Researcher: Which surface of the target, a Lactobacillaceae glycosyltransferase, does this 66-residue minibinder cover?

The target sequence is: MTIKSGTISSLTNHVIIMVSRIDIQQKGLDLLVKIAANIPDDWEIRLAGSGPDENKLRNLISQMNVNNKLKLTGSLTDEQLAIHYQTSSIFMMTSRWEGLPLVIGEAMSFGLPVISMNNTGAQEFLNGGEFGILTQDHRVHDLNIKLDTLMYSPSIRDYWANQALQRSHDFSLSDVTNQWQRLFKELSL

The starting binder is: SNEEKFEEVKDLLRELKAKGLNDEALARKAIKGLKPLADTGDPKYIRYYEQVVFLHRQWYALVKNQ

Here is the predicted structure of the unmutated complex.
Amino acid sequence: MTIKSGTISSLTNHVIIMVSRIDIQQKGLDLLVKIAANIPDDWEIRLAGSGPDENKLRNLISQMNVNNKLKLTGSLTDEQLAIHYQTSSIFMMTSRWEGLPLVIGEAMSFGLPVISMNNTGAQEFLNGGEFGILTQDHRVHDLNIKLDTLMYSPSIRDYWANQALQRSHDFSLSDVTNQWQRLFKELSL
Amino acid sequence: SNEEKFEEVKDLLRELKAKGLNDEALARKAIKGLKPLADTGDPKYIRYYEQVVFLHRQWYALVKNQ
């Protein structure tokens, strides 16, 4: 099975997903570890990806004693990633900055509620909070409060999942093709 | 050298462009070529690797039927 948009999650598993390269500073993975310390024991966060800071992140997880709450899956195949989205209930992003966070659009196509630290890329994809939950700043406390509303209320998850799915229809093949064309131009291809 | 390896990746991307992005195997070859470059820690190669991976996944998801 290859990764496909349009297959949606049931939103019933107590799993928060994050998908990113392991770069602690850019992706705010130090903030993620602190967020993980505050989620209830019957929830877990799964971070899919790999990157240069993986050993540092594993050490921080151990130091903060959150091994049971924050799981690193490593790099996933396309099929595994689709299953990862389909079996989660909340998509989260802790990034301090993003250029073009296409992963938000991907999560939205699986019908996942999106919660994100407030950065320019997330602002654009979520249209200022219309289609997902944005923190006021990069503070762990603000994200934890807002994350609690998603974790403790299936109806709030359903509402934001519907908003995400609605927004996912705004991302078209032409938009992705145009982004490819810009990359080709940058590389003089 | 890394520059020579990157030129090989660019050749694959040029071929992918010529095929209208419609060659999954070429896209995967380009990604495979970029990964060891990104693993050197060079921010330029990391950025291109992440960008090509994301664009390939999105294009593939939008184009292929299940």

Modeller: Mainly the target's hydrophobic C-terminal helix and tail, using its own first and third helices. Every structure and binding effect here is computed, not measured.

Researcher: What follows from mutating binder leucine 62 to serine and lysine 64 to glutamate?

Modeller: A predicted loss. In the third helix, Leu62 rests on target Leu173 and Val176, while Lys64 has no regular partner. Losing hydrophobic cover may be responsible, but the mutations come together and the variant cannot be placed reliably.

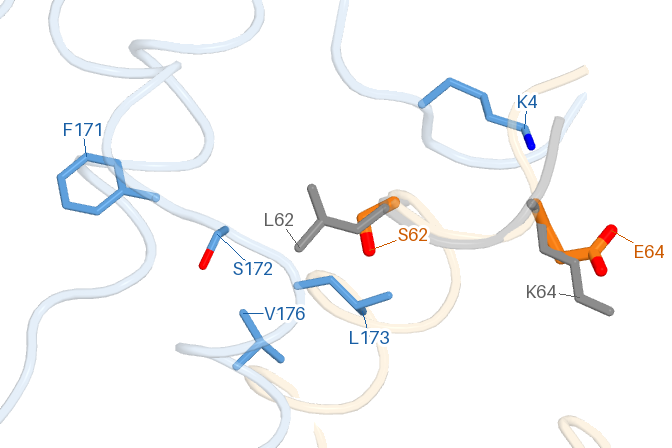
Leucine 62 to serine and lysine 64 to glutamate near target Leu173 and Val176, with old side chains gray, new ones orange and target residues blue. Here and below, any dashes link polar atoms that lie close in one sampled model; some don't hold up in repeat predictions, and the text doesn't count them.

Researcher: And glutamine 51 to phenylalanine, in the same helix?

Modeller: Predicted affinity decreases sharply. Gln51 only grazes target Leu183. A rigid ring may not fit there, though the variant's placement is too uncertain to tell.

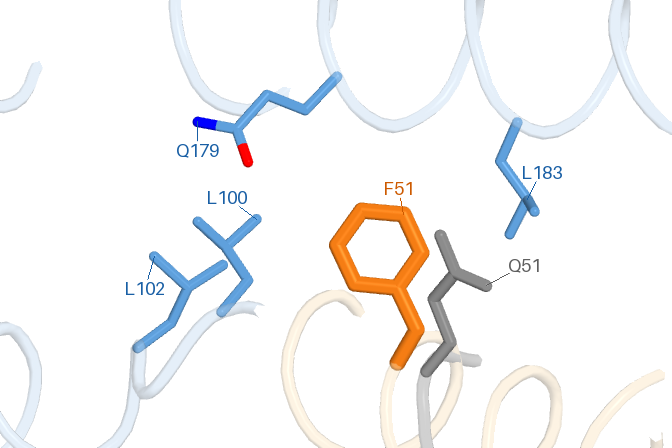
Glutamine 51 to phenylalanine, near target Gln179 and Leu183.

Researcher: What about histidine 56 to phenylalanine?

Modeller: A large predicted loss. His56 lies at the fringe of target Trp180, and the variant finds no dependable binding position. So faint a contact doesn't explain the drop.

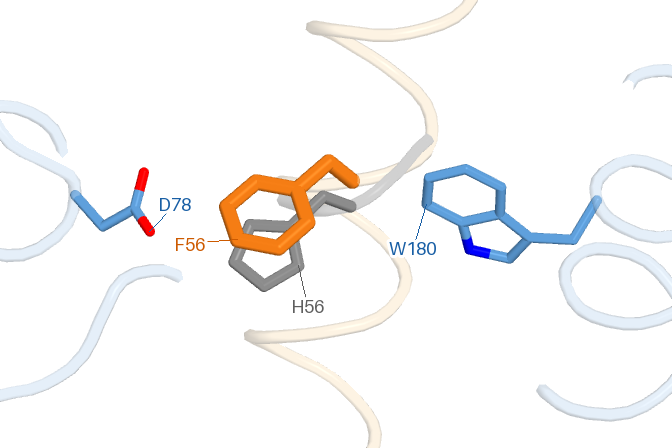
Histidine 56 to phenylalanine, near target Asp78 and Trp180.

Researcher: Leucine 55 to glycine, with tyrosine 60 to glycine?

Modeller: This is expected to be a weaker binder. Leu55 lies against target Gln179 and Trp180, and Tyr60 against target Thr2. The new arrangement is uncertain, but glycines remove both side chains and may loosen the helix.

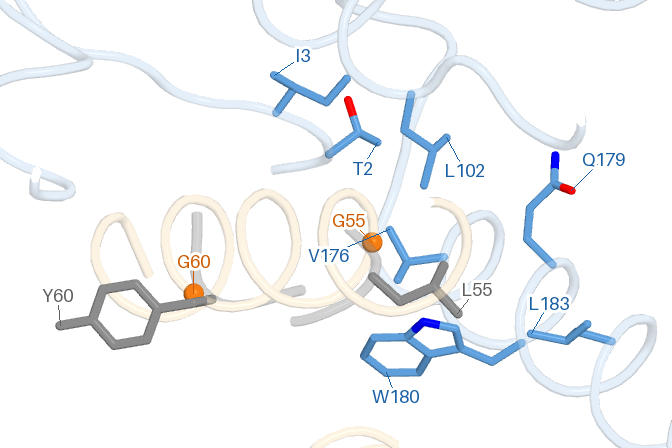
Leucine 55 to glycine and tyrosine 60 to glycine, near target Thr2, Gln179 and Trp180.

Researcher: How does arginine 57 to lysine fare?

Modeller: Predicted affinity is essentially unchanged. Lysine gives up arginine's contact with target Leu81 but keeps the salt bridge to Glu106, so positive charge may suffice here. The starting design remains the running best.

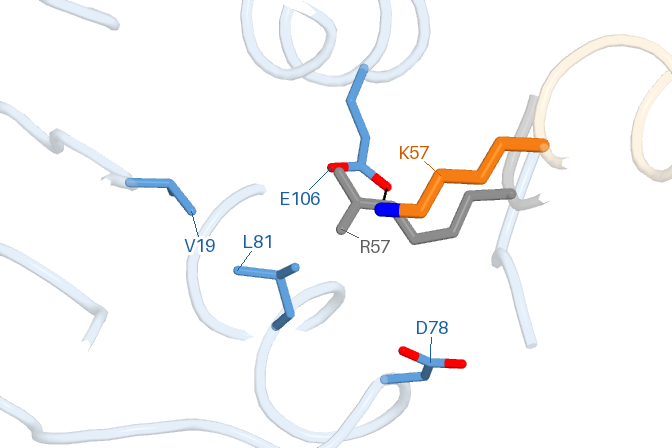
Arginine 57 to lysine, near target Leu81 and Glu106.

Researcher: And arginine 57 to lysine together with glutamine 58 to leucine?

Modeller: A predicted gain, making this the running best. The binder shifts, and Lys57 pairs with target Glu124 instead of Glu106. Where Gln58 hydrogen-bonds to the backbone of target Leu102, Leu58 meets target Phe171 and Val176. Since lysine alone is neutral, leucine's fit to this hydrophobic patch probably drives the gain, perhaps with lysine's help.

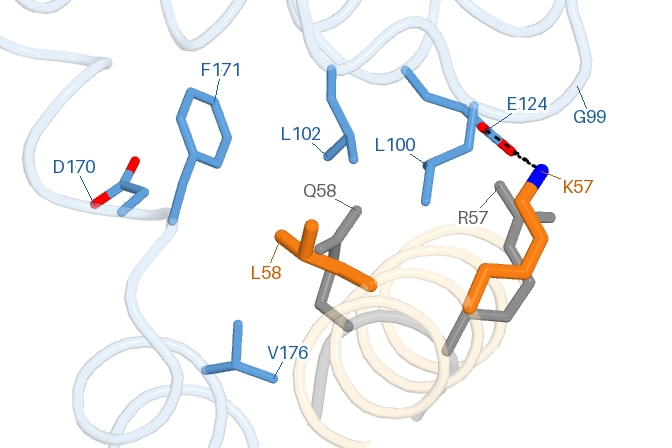
Arginine 57 to lysine and glutamine 58 to leucine, near target Glu124, Phe171 and Val176.

Researcher: What does glutamate 24 to threonine do, in the second helix?

Modeller: Predicted affinity increases, and the mutation is kept. Glu24 touches target Trp180, whereas Thr24 has no lasting contact. Binder Leu16 and Leu21 now reach that tryptophan, although some first-helix contacts with the target's end disappear. Removing a charge may let the leucines cover the ring.

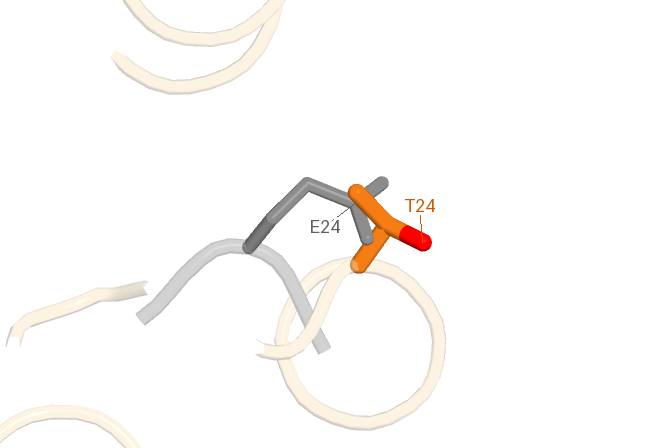
Glutamate 24 to threonine, with no target residue close enough to show.

Researcher: What about glutamine 51 to phenylalanine on this background?

Modeller: It is less likely to bind, by the model. Phe51 presses on target Leu183, which glutamine only brushes, but binder Lys57 loses its hydrogen bond to the backbone of target Gly99. The bulk may disturb how the helix sits.

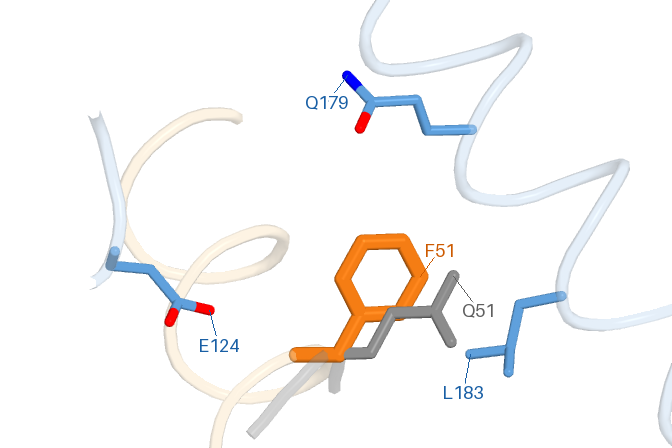
Glutamine 51 to phenylalanine, near target Glu124, Gln179 and Leu183.

Researcher: And phenylalanine 54 to tryptophan, a turn further along?

Modeller: Predicted affinity decreases. Both rings contact target Leu100, Glu124, Phe125 and Phe171, so the contacts offer no explanation. Tryptophan may simply fit the site less well.

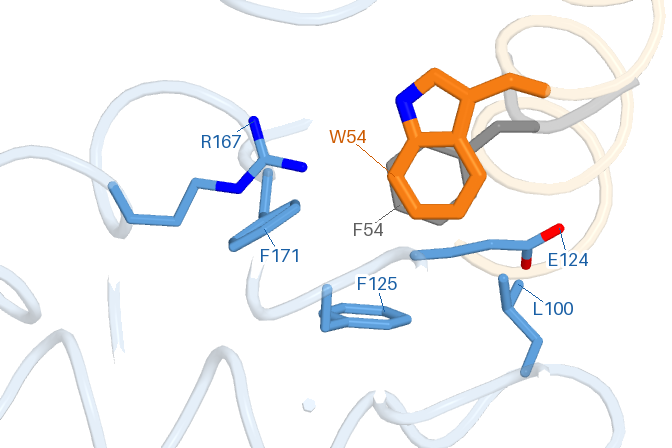
Phenylalanine 54 to tryptophan, near target Leu100, Phe125 and Phe171.

Researcher: What happens on reverting lysine 57 to arginine?

Modeller: The result is a predicted loss. Lysine engages target Gly99, Leu100 and Glu124. Arginine lies against Leu81 and Glu106 instead, and binder Phe54 loses target Leu100 and Phe125. Though interchangeable in the starting design, the two differ now, possibly because lysine better suits the shifted arrangement.

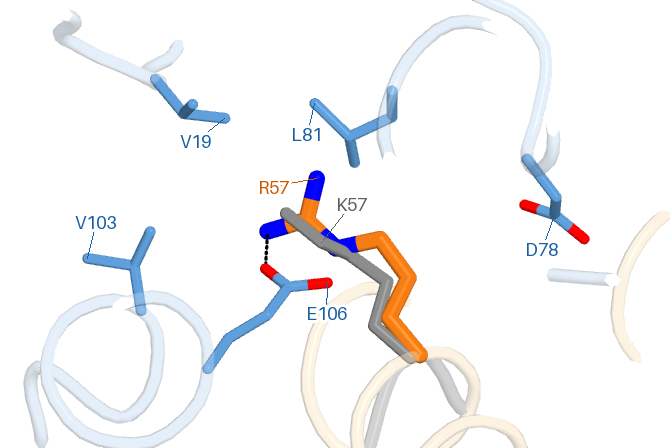
Lysine 57 to arginine, near target Leu81 and Glu106.

Researcher: Arginine 47 to asparagine, early in the third helix?

Modeller: A weaker binder is expected. Arg47 forms a salt bridge with target Glu186, while the short, neutral asparagine has no consistent partner. The missing charge pair is the likely cost.

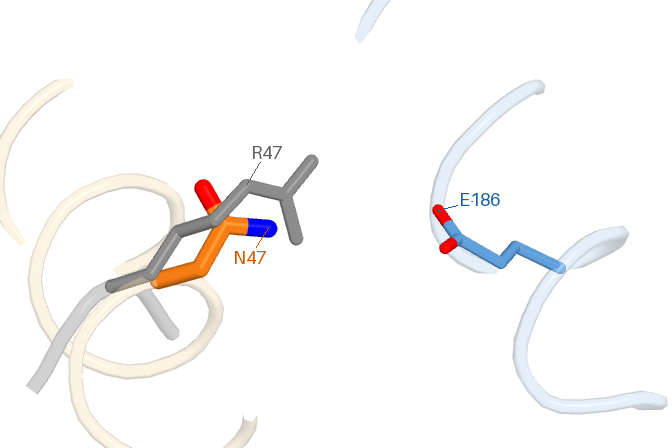
Arginine 47 to asparagine, near target Glu186.

Researcher: How about alanine 27 to glutamine, in the second helix?

Modeller: By the model, this variant is more likely to bind, and it becomes the running best. Alanine makes no stable contact, but the longer glutamine reaches target Trp180. Binder Leu13 and Leu16 also gain target Phe184, suggesting a snugger fit around both aromatic rings.

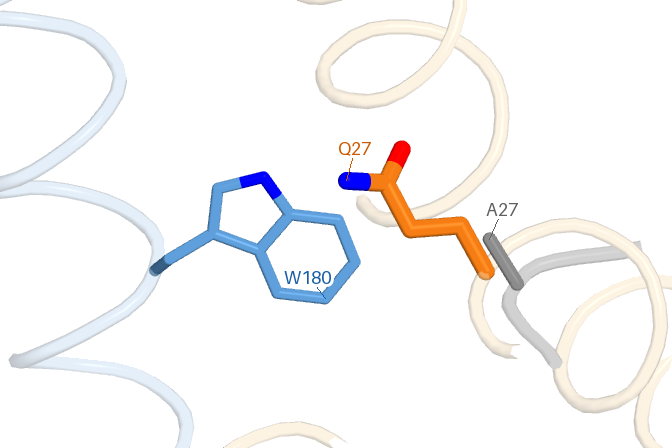
Alanine 27 to glutamine, near target Trp180.

Researcher: And proline 36 to valine, in that helix too?

Modeller: Predicted affinity decreases. Neither residue holds on to the target, although distant binder Val63 loses target Leu173. Any effect is presumably indirect, perhaps through the helix's shape.

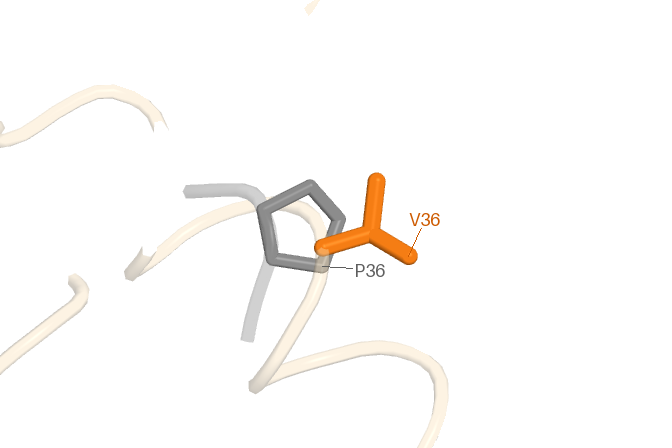
Proline 36 to valine, with no target residue close enough to show.

Researcher: In the first helix, what of phenylalanine 6 to serine with leucine 13 to tyrosine?

Modeller: The predicted loss is large. Phe6 covers target Leu187, and Leu13 covers target Phe184 and Leu189. Neither replacement maintains contact, and binder Arg47 loses its salt bridge. Uncovering this hydrophobic stretch probably hurts, though neither mutation can be blamed alone.

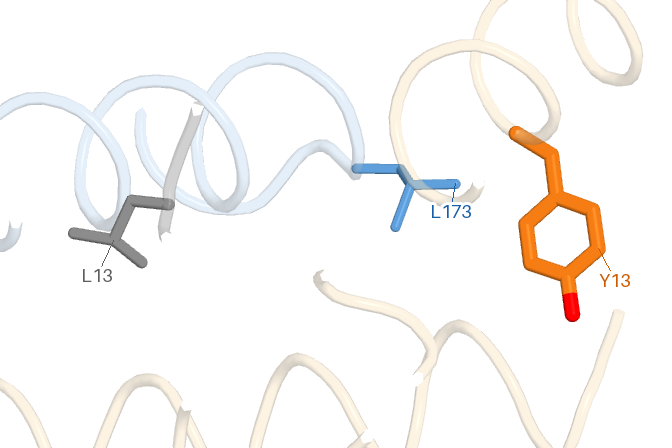
Leucine 13 to tyrosine, shown with target Leu173.

Researcher: And leucine 13 to histidine?

Modeller: It is expected to be a weaker binder. Histidine retains target Phe184 and Leu189 and adds Leu187, but binder Arg47 and Tyr48 lose their polar bonds to target Glu186. A polar ring may suit this greasy patch poorly.

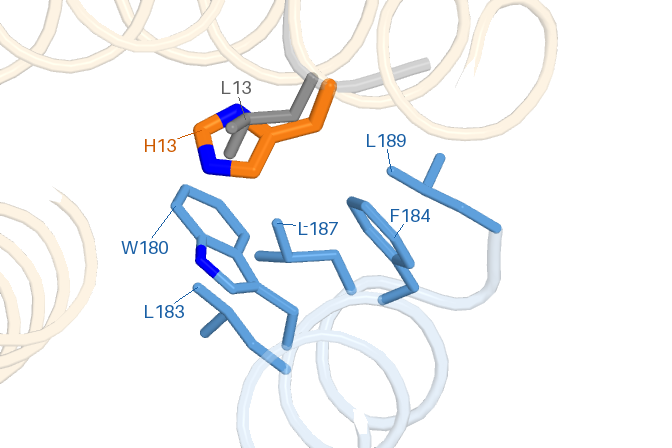
Leucine 13 to histidine, near target Phe184, Leu187 and Leu189.

Researcher: Which design is best overall?

Modeller: The one combining glutamate 24 to threonine, alanine 27 to glutamine, arginine 57 to lysine and glutamine 58 to leucine. It shows a large predicted gain over the start, with a confidently modelled interface.

Its sequence is: SNEEKFEEVKDLLRELKAKGLNDTALQRKAIKGLKPLADTGDPKYIRYYEQVVFLHKLWYALVKNQ

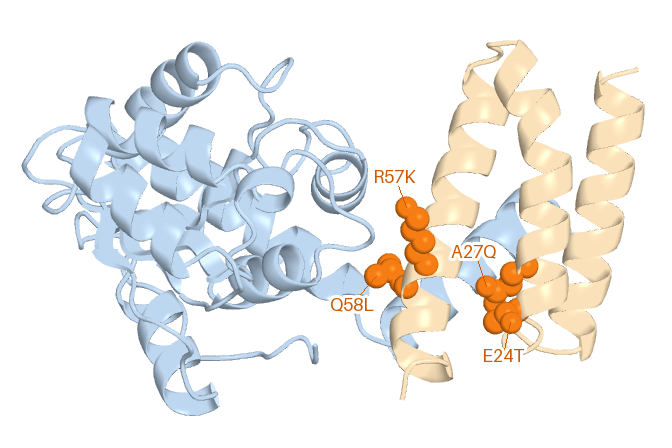
The final complex, with the target pale blue, the binder pale orange and the mutated side chains as orange spheres.

Researcher: So what does this target want from a binder?

Modeller: The predictions favor hydrophobic cover along its C-terminal region. Binder Phe6, Leu13, Leu16, Leu21 and Leu55 together cover target Trp180, Phe184, Leu187 and Leu189, while binder Phe54, Leu58 and Leu62 cover target Leu100, Phe125, Phe171, Leu173 and Val176. For contact around target Trp180, they prefer glutamine at binder position 27 and threonine over glutamate at 24. They also favor positive partners for the target's glutamates: Lys57 for Glu124 and Arg47 for Glu186.

On the binder, they argue against phenylalanine at 51 or 56, tryptophan at 54, valine at 36, arginine at 57 alongside Leu58, and exchanging the hydrophobic anchors for tiny or polar residues.